A helical minibinder against a Mucilaginibacter Lrp/AsnC regulator

The surface covered by the binder was a largely hydrophobic patch where helix meets strand on an Lrp/AsnC family transcriptional regulator from an unclassified Mucilaginibacter. Methionines and aromatic rings lined it, with charged groups around the rim.

The target sequence, possibly one domain of the protein: MINNKLDQTDYRILDLLQQDAWISHKAIAHAVNKSATAVNVRIRKLNEEGFIKCYKAIIDKKKIGRNLTGFVKVNLEKHTEVSLSSFMTEVIKLEEVMECYHITGDFDFLLRISINDMEEYRNVLMKKISNLPGIANFTSHFVIAEVKHETGFKFKGIGGG

The starting design, 63 residues long: MSKEEEIKRITRELREFIAFLRKAVRKFRESGDPEERRRLLMEIKIDIEAISFLREELARVLQ

Co-folded model of the target and the binder:
Amino acid sequence: MINNKLDQTDYRILDLLQQDAWISHKAIAHAVNKSATAVNVRIRKLNEEGFIKCYKAIIDKKKIGRNLTGFVKVNLEKHTEVSLSSFMTEVIKLEEVMECYHITGDFDFLLRISINDMEEYRNVLMKKISNLPGIANFTSHFVIAEVKHETGFKFKGIGGG
Amino acid sequence: MSKEEEIKRITRELREFIAFLRKAVRKFRESGDPEERRRLLMEIKIDIEAISFLREELARVLQ
């Protein structure tokens, strides 16, 4: 029971915005049976308190030539705080690295790489990934198919109507 | 892109990565510098993984 700031109406507003960020506040107000003013106040609060981090377009990567996705498993030579921090500071600078997770198990970091073609993939791994501080080894895996990619949350108990 | 165009692309890329791999192996055999040998092993691994992916891609297209 960490955060009880949101009520059912707030969750419904979040749900509607996840589906269509361009939905009018008037349409939201109708959907949740509140005044437009009340919805505006709630949305402002959701933004100001950070429940909504940002609004961004989702781009079709194939149409812009980002045809390859890879996952890179990284192991560092040492697991000291200095070594981990050094790697993390540098990896976030790489534009081709869309996600980076420090995880448990047999390797230290999992990277998701987005690139145009195999030549670029090779260059990124050889010239950027391999030059990250403290790398012992890494292994890459190509995505053959994206079976599911969900960006929205499902809020249980929220009924529409 | 036609199936034939896809096959031509994949086989061209396979040829390129095989050449990269052969060059990296040659440099590794010629190198006496431990840091250079370590870097070349990473390069060899990258090229092998790419070749494996391209082989799988070709098999899928030929189905």

All structures and outcomes described here came from computation, and none was measured.

Residues numbered above 63 belong to the target, and the rest to the binder. Helix 1 of the binder laid Glu13, Phe17 and Phe20 over target Met118 and Arg122. Helix 2 supplied the hydrophobic Met42, Ile46, Phe53 and Leu54, paired Glu43 and Asp47 with Arg122, and hydrogen-bonded through Lys45 and Glu49 to the strand running from Phe138 to Ser140. Each mutant was built on the best design so far, the current lead, and compared with it.

1. F20Y with F53V ranked worse than the starting design. Phe20 had rested against Arg122, while Phe53 on helix 2 had spanned Leu68, Met118 and Phe142. The mutant could not be placed reliably on the target, so its contacts were unknown. Tyrosine keeps the ring, whereas valine is much shorter, which made an underfilled hydrophobic patch the likelier explanation.

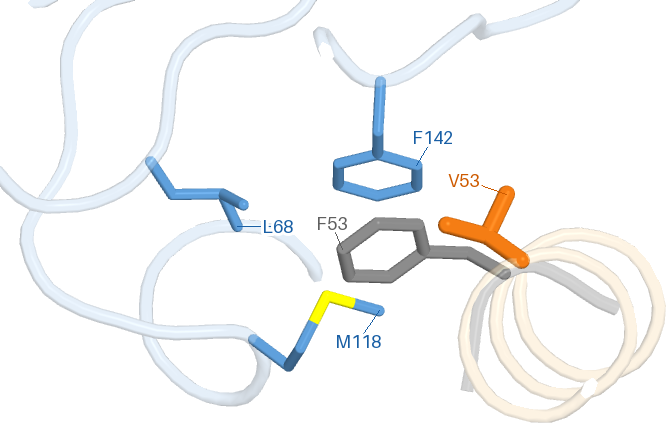
F53V beside target Leu68, Met118 and Phe142, with the old side chain gray, the new one orange and the target's residues blue. Here and below, any dashes link polar atoms that lie close in one sampled model; the text follows the consensus of the predictions, so the two can differ.

2. Computed binding went down sharply with E49D and L54A. Glu49 had hydrogen-bonded to the backbone and side chain of Ser140, and Leu54 had leaned on Met118. Aspartate shortens the acid's reach and alanine removes most of the leucine's greasy surface, but without a dependable model of the complex their effects could not be separated.

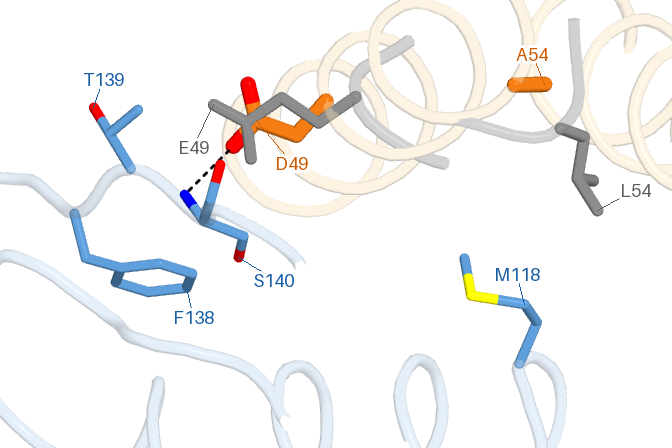
E49D and L54A with target Met118, Thr139 and Ser140.

3. The mutant carrying E49I, A50S and F53W was predicted to bind far worse, and its position was uncertain. Isoleucine cannot accept the hydrogen bonds Glu49 had made with Ser140. Serine added a hydroxyl where Ala50 had grazed Met118 and Phe142, and tryptophan may have been too broad for the site of Phe53.

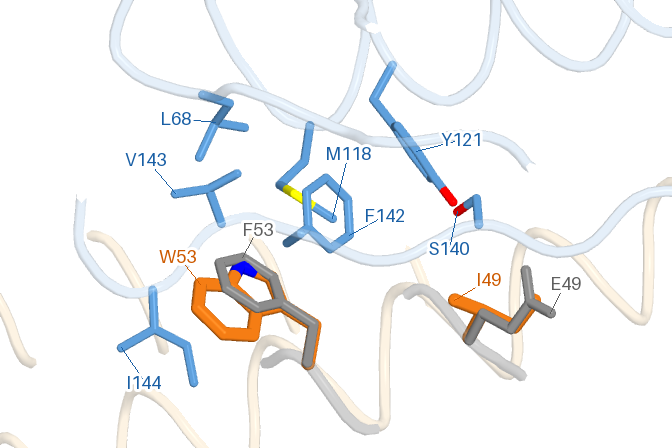
F53W and E49I with target Leu68, Met118, Ser140 and Phe142.

4. E49K and L54W together ranked far worse. No convincing complex emerged. Lysine reversed the charge facing Ser140, putting a hydrogen-bond donor in place of an acceptor, and tryptophan brought a large, rigid ring to the leucine's spot beside Met118. Either could have disturbed the seating of helix 2.

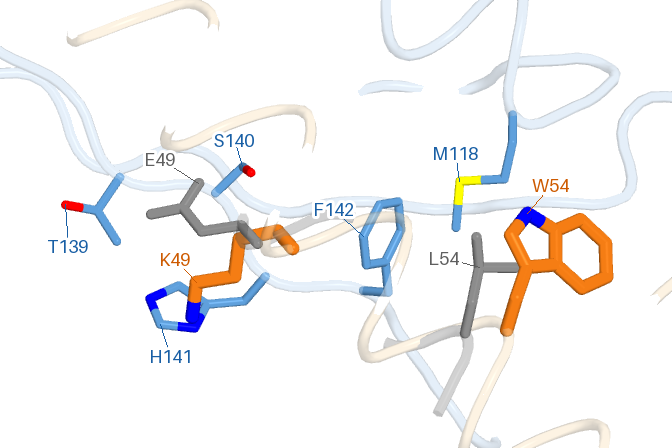
E49K and L54W with target Met118, Thr139 and Ser140.

5. F17K with I46L was predicted to be very harmful and left the binding mode unresolved. Phe17 had covered Met118 and Arg122, so lysine traded a ring for a positive charge next to an arginine. Ile46 had nestled among Leu125, Met126 and Phe138, where leucine's different branching might have fitted less well.

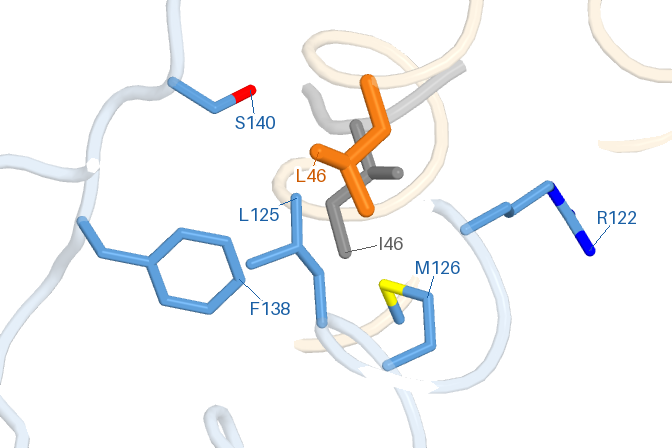
I46L with target Leu125, Met126 and Phe138.

6. Three hydrophobic swaps, F17M, I46V and L54M, lowered computed binding steeply. Valine took a carbon from the side chain facing Leu125, Met126 and Phe138, and flexible methionines replaced the ring and the leucine at Met118. The docking was unreliable, but the result suggested that shape mattered as well as hydrophobicity.

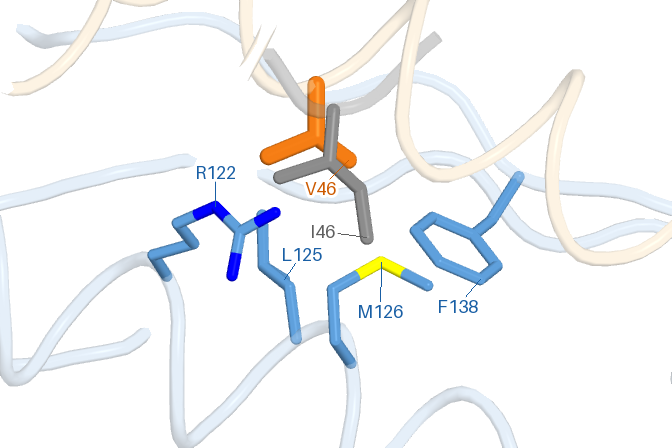
I46V with target Leu125, Met126 and Phe138.

7. With R38E and F53K, the design ranked far worse and had no well-defined position on the target. Arg38 had formed a salt bridge with Glu77, which a glutamate would be expected to repel. Lysine at 53 offered a charge to the nonpolar Leu68, Met118 and Phe142. Both were plausible liabilities.

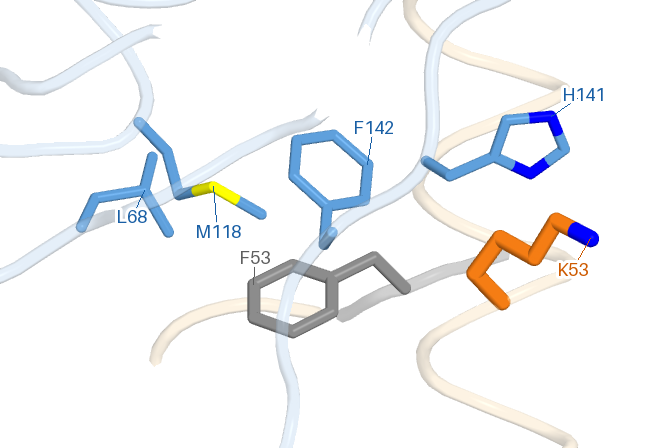
F53K with target Leu68, Met118 and Phe142.

8. E16K and F20Y, both on helix 1, were predicted to bind better as a pair. Tyr20 kept the old ring's contact with Arg122 and also reached Glu119, lying against it and forming a hydrogen bond. Position 16 had made no lasting contact, and the lysine only brushed Glu119, though removing a negative charge near that acid may have helped. Ile46 gained contact with Arg122, while Glu13 left Met118. Both replacements entered the current lead, and the presence of Tyr20 here cast further suspicion on F53V in the first mutant.

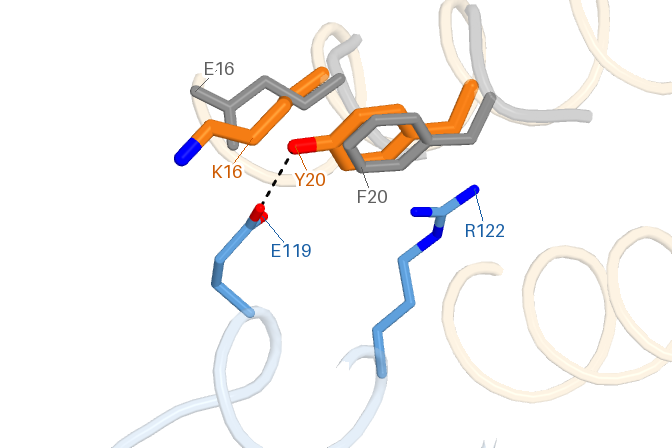
F20Y and E16K with target Glu119 and Arg122.

9. The combination of E43Q, I46F and R60W ranked far worse. Neutral Gln43 still touched Met126 but lost the salt bridge to Arg122. Phe46 exchanged Met126 and Phe138 for Ser140 and Phe142, as though the ring could not fit the isoleucine's niche. Trp60 met Ile144 as the arginine had. Ala50 and Phe53 gained contacts with Met118 and Ile144, respectively, which evidently did not compensate.

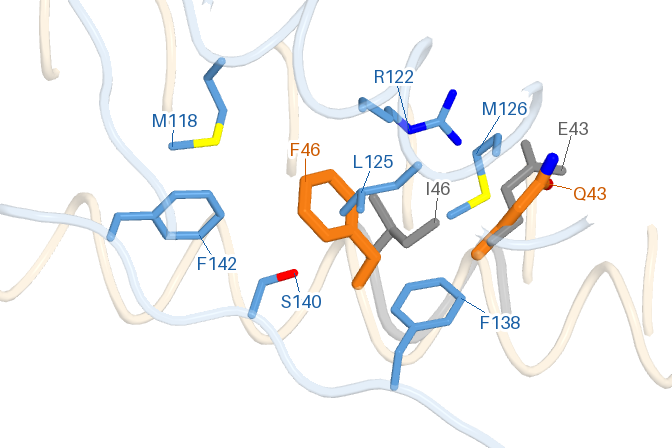
I46F and E43Q with target Arg122, Met126, Phe138 and Phe142.

10. Computed binding fell with K45Q, I46M and E49T. Gln45 lost the lysine's hydrogen bonds to Thr139 and the Phe138 backbone, and Thr49 touched Phe142 instead of bonding to Ser140. Met46 gained Tyr121 but gave up Phe138. Together they had loosened the modelled hold on the strand, a likely reason for the decline.

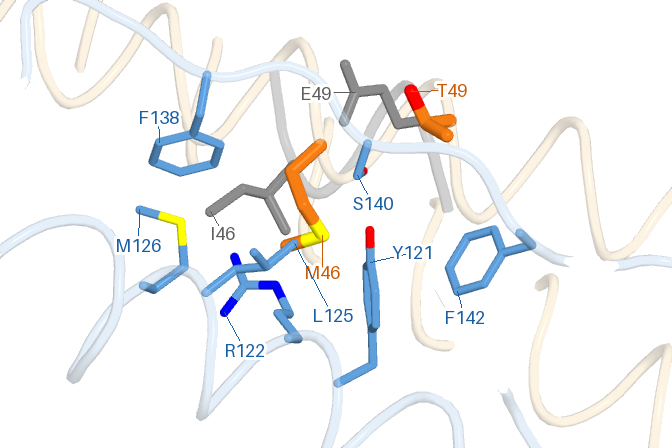
I46M and E49T with target Tyr121, Phe138, Ser140 and Phe142.

11. R38K with E49D was predicted to be harmless, ranking about level with the current lead. Lys38 formed a salt bridge with Glu77, which Arg38 had not held steadily in this background. Asp49 kept the hydrogen bond to the Ser140 backbone but lost the one to its side chain, along with the Thr139 contact. Met42 reached Ser130, and Lys45 released the Phe138 backbone. Neither replacement was kept, though the tolerance of aspartate pointed toward L54A as the trouble in mutant 2.

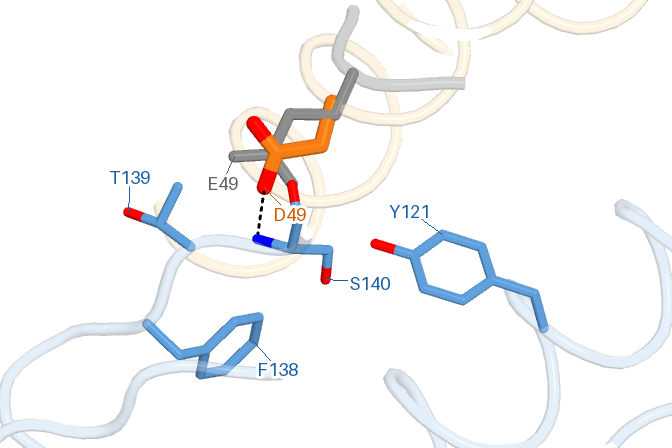
E49D with target Phe138, Thr139 and Ser140.

12. K16I, A50Q and R60K gave a mutant predicted to bind far worse, with no trustworthy placement. Isoleucine removed the positive charge near Glu119, and lysine altered the side chain lying on Ile144. Ala50 had sat just clear of Met118 and Phe142, so a glutamine there may have propped the surfaces apart.

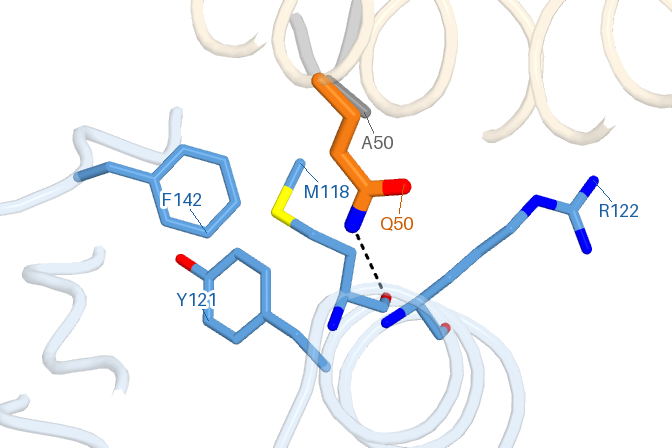
A50Q with target Met118, Tyr121 and Phe142.

13. For F17Q, E49R and F53M, the ranking was far worse. The mutant lost the aromatic rings that had covered Met118 and carried a long cation in place of the acid at Ser140. Its orientation could not be established, and any of these replacements might have been responsible.

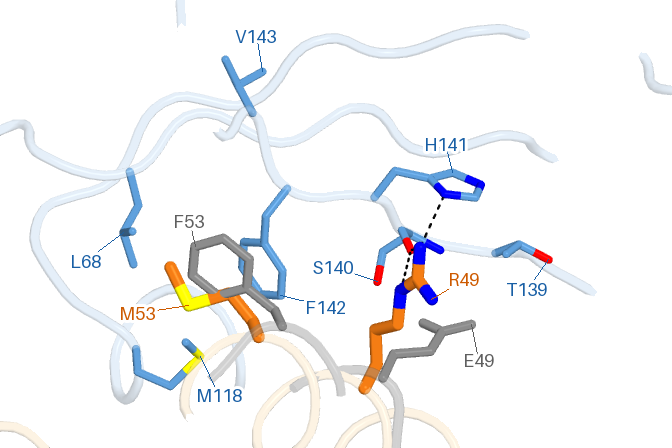
F53M and E49R with target Leu68, Met118, Ser140 and Phe142.

14. Computed binding went up with K45Q, E49D and A50G. Gln45 lay against Thr139 without the lysine's hydrogen bonds, and Asp49 kept only the backbone bond to Ser140. Gly50 lightly touched Tyr121 as well as Met118 and Phe142. Phe17 now met Tyr121, the Ile46 backbone hydrogen-bonded to it, and Met42 reached Ser130, although Tyr20 rested less on Glu119. Smaller side chains may have let helix 2 settle closer, but none was tested alone. All three were carried forward.

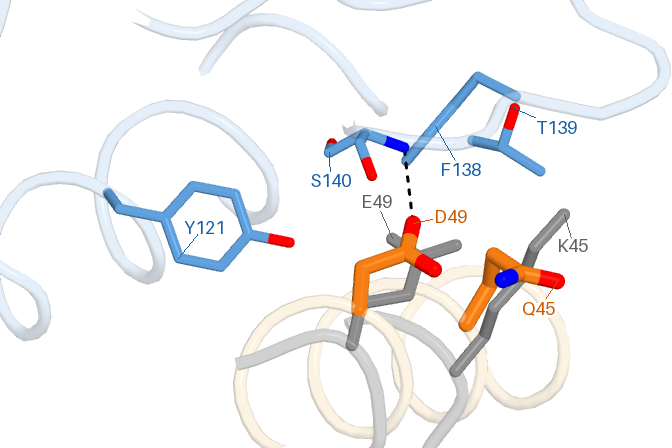
E49D and K45Q with target Tyr121, Thr139 and Ser140.

15. The mutant with R39M, G50P and F53I ranked worse. Met39 skimmed Ser130, where the arginine had made no stable contact. Pro50 pressed more fully against Met118, Tyr121 and Phe142, but proline tends to distort a helix. Ile53 retained only Phe142, leaving Leu68 and Met118, and Arg60 slipped off Ile144. This end of helix 2 appeared less well seated.

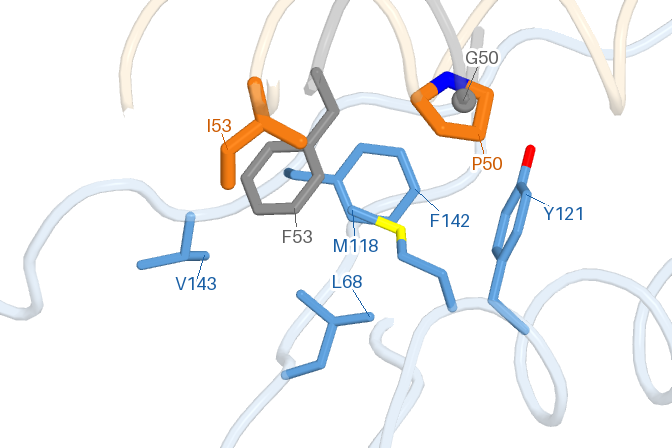
F53I and G50P with target Leu68, Met118, Tyr121 and Phe142.

16. K8A, M42F and S52R were together predicted to be helpful. Positions 8 and 52 had no persistent target contact before or after. Phe42 kept the methionine's contact with Phe138 and traded Ser130 for Ile135, giving the ring more hydrophobic surroundings, while Glu13 returned to Met118. M42F was the most obvious cause, although indirect effects of the others remained possible. This mutant became the current lead.

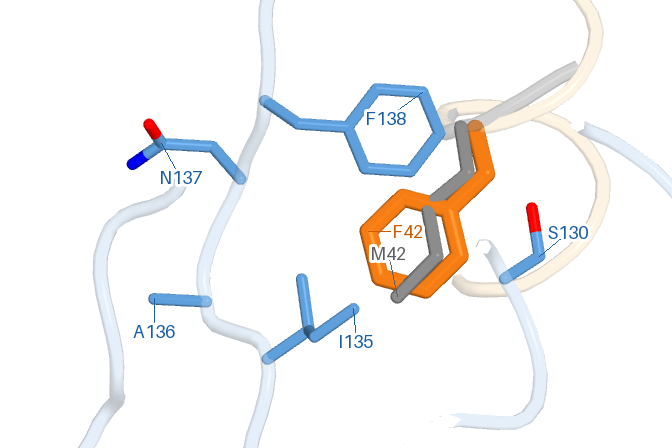
M42F with target Ser130, Ile135 and Phe138.

17. Predicted binding dropped heavily with G50K and F53Y, and the complex was too uncertain to interpret. Lysine put a long, charged side chain into the narrow space beside Met118, Tyr121 and Phe142. Tyrosine added a hydroxyl to the ring facing Leu68, perhaps with no partner to satisfy it.

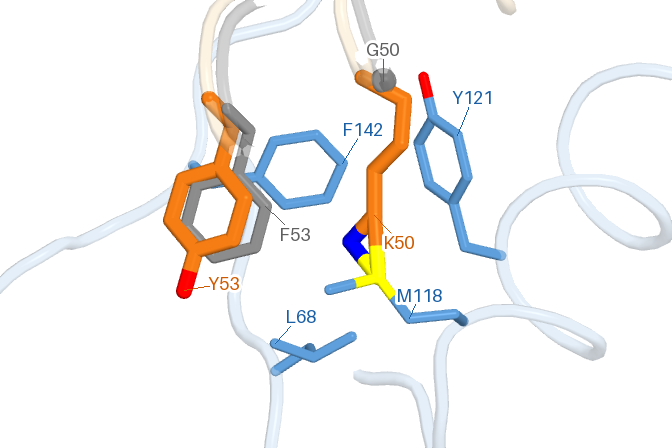
F53Y and G50K with target Leu68, Met118, Tyr121 and Phe142.

18. R38N, R39F and Q45N ranked far worse. In the current lead, Arg38 bridged to Glu77 and bonded to the Ile135 backbone, and Arg39 now hydrogen-bonded to Asn131 and the backbones of Met126 and Ser130. Asn38 made no lasting contact, Phe39 merely leaned on Met126, and Asn45 withdrew from Thr139. Phe17 and the Ile46 backbone also lost Tyr121. Dismantling the arginines' network probably accounted for much of the drop.

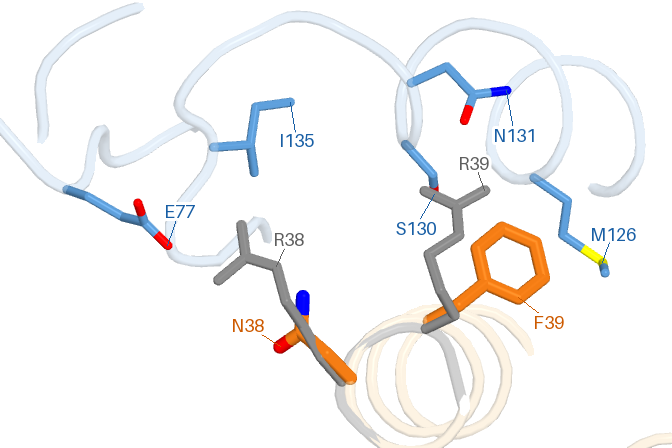
R39F and R38N with target Glu77, Met126, Ser130, Asn131 and Ile135.

19. K27R with R38K left computed binding essentially unchanged. Position 27 stayed out of contact. Lys38 reproduced the arginine's salt bridge to Glu77 and its bond to the Ile135 backbone, suggesting that either long cation would serve, and Phe42 added Ser130. The current lead was retained.

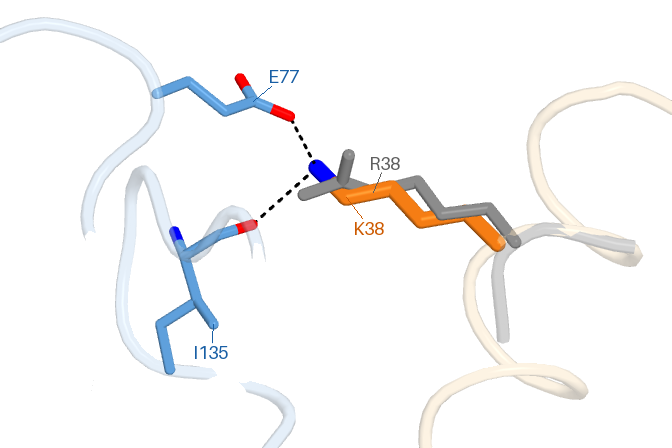
R38K with target Glu77 and Ile135.

The best design overall was mutant 16, which carried K8A, E16K, F20Y, M42F, K45Q, E49D, A50G and S52R. It ranked far better than the start, and its interface was predicted with confidence.

Its sequence: MSKEEEIARITRELRKFIAYLRKAVRKFRESGDPEERRRLLFEIQIDIDGIRFLREELARVLQ

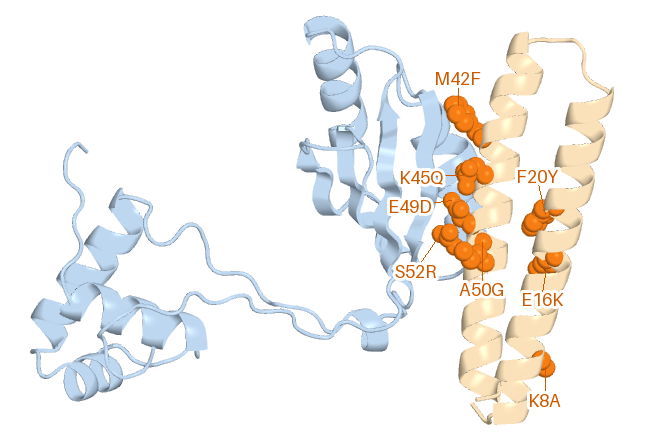
The whole final complex, with the target pale blue, the binder pale orange and side chains that differ from the start shown as orange spheres.

The predictions favored a closely fitted hydrophobic core: Phe17 over Met118 and Tyr121, Phe42 against Ile135 and Phe138, Ile46 among Leu125, Met126 and Phe138, Phe53 across Leu68, Met118 and Phe142, and Leu54 on Met118. Every mutant that altered position 17, 46, 53 or 54 ranked lower, although each carried other replacements too. Position 50 appeared to need a tiny residue, glycine or alanine.

Around that core, the models favored polar groups matched to the target: Tyr20 bonding to Glu119, acids at 43 and 47 facing Arg122, arginine or lysine at 38 for Glu77, and Arg39 reaching toward Ser130 and Asn131. Along the strand, they favored an acid at 49 for the Ser140 backbone, while glutamine sufficed at 45. The changes to avoid, by these predictions, were charge or altered shape in the core, bulk or proline at 50, loss of the acids at 43 and 49, and removal of the cations at 38 and 39.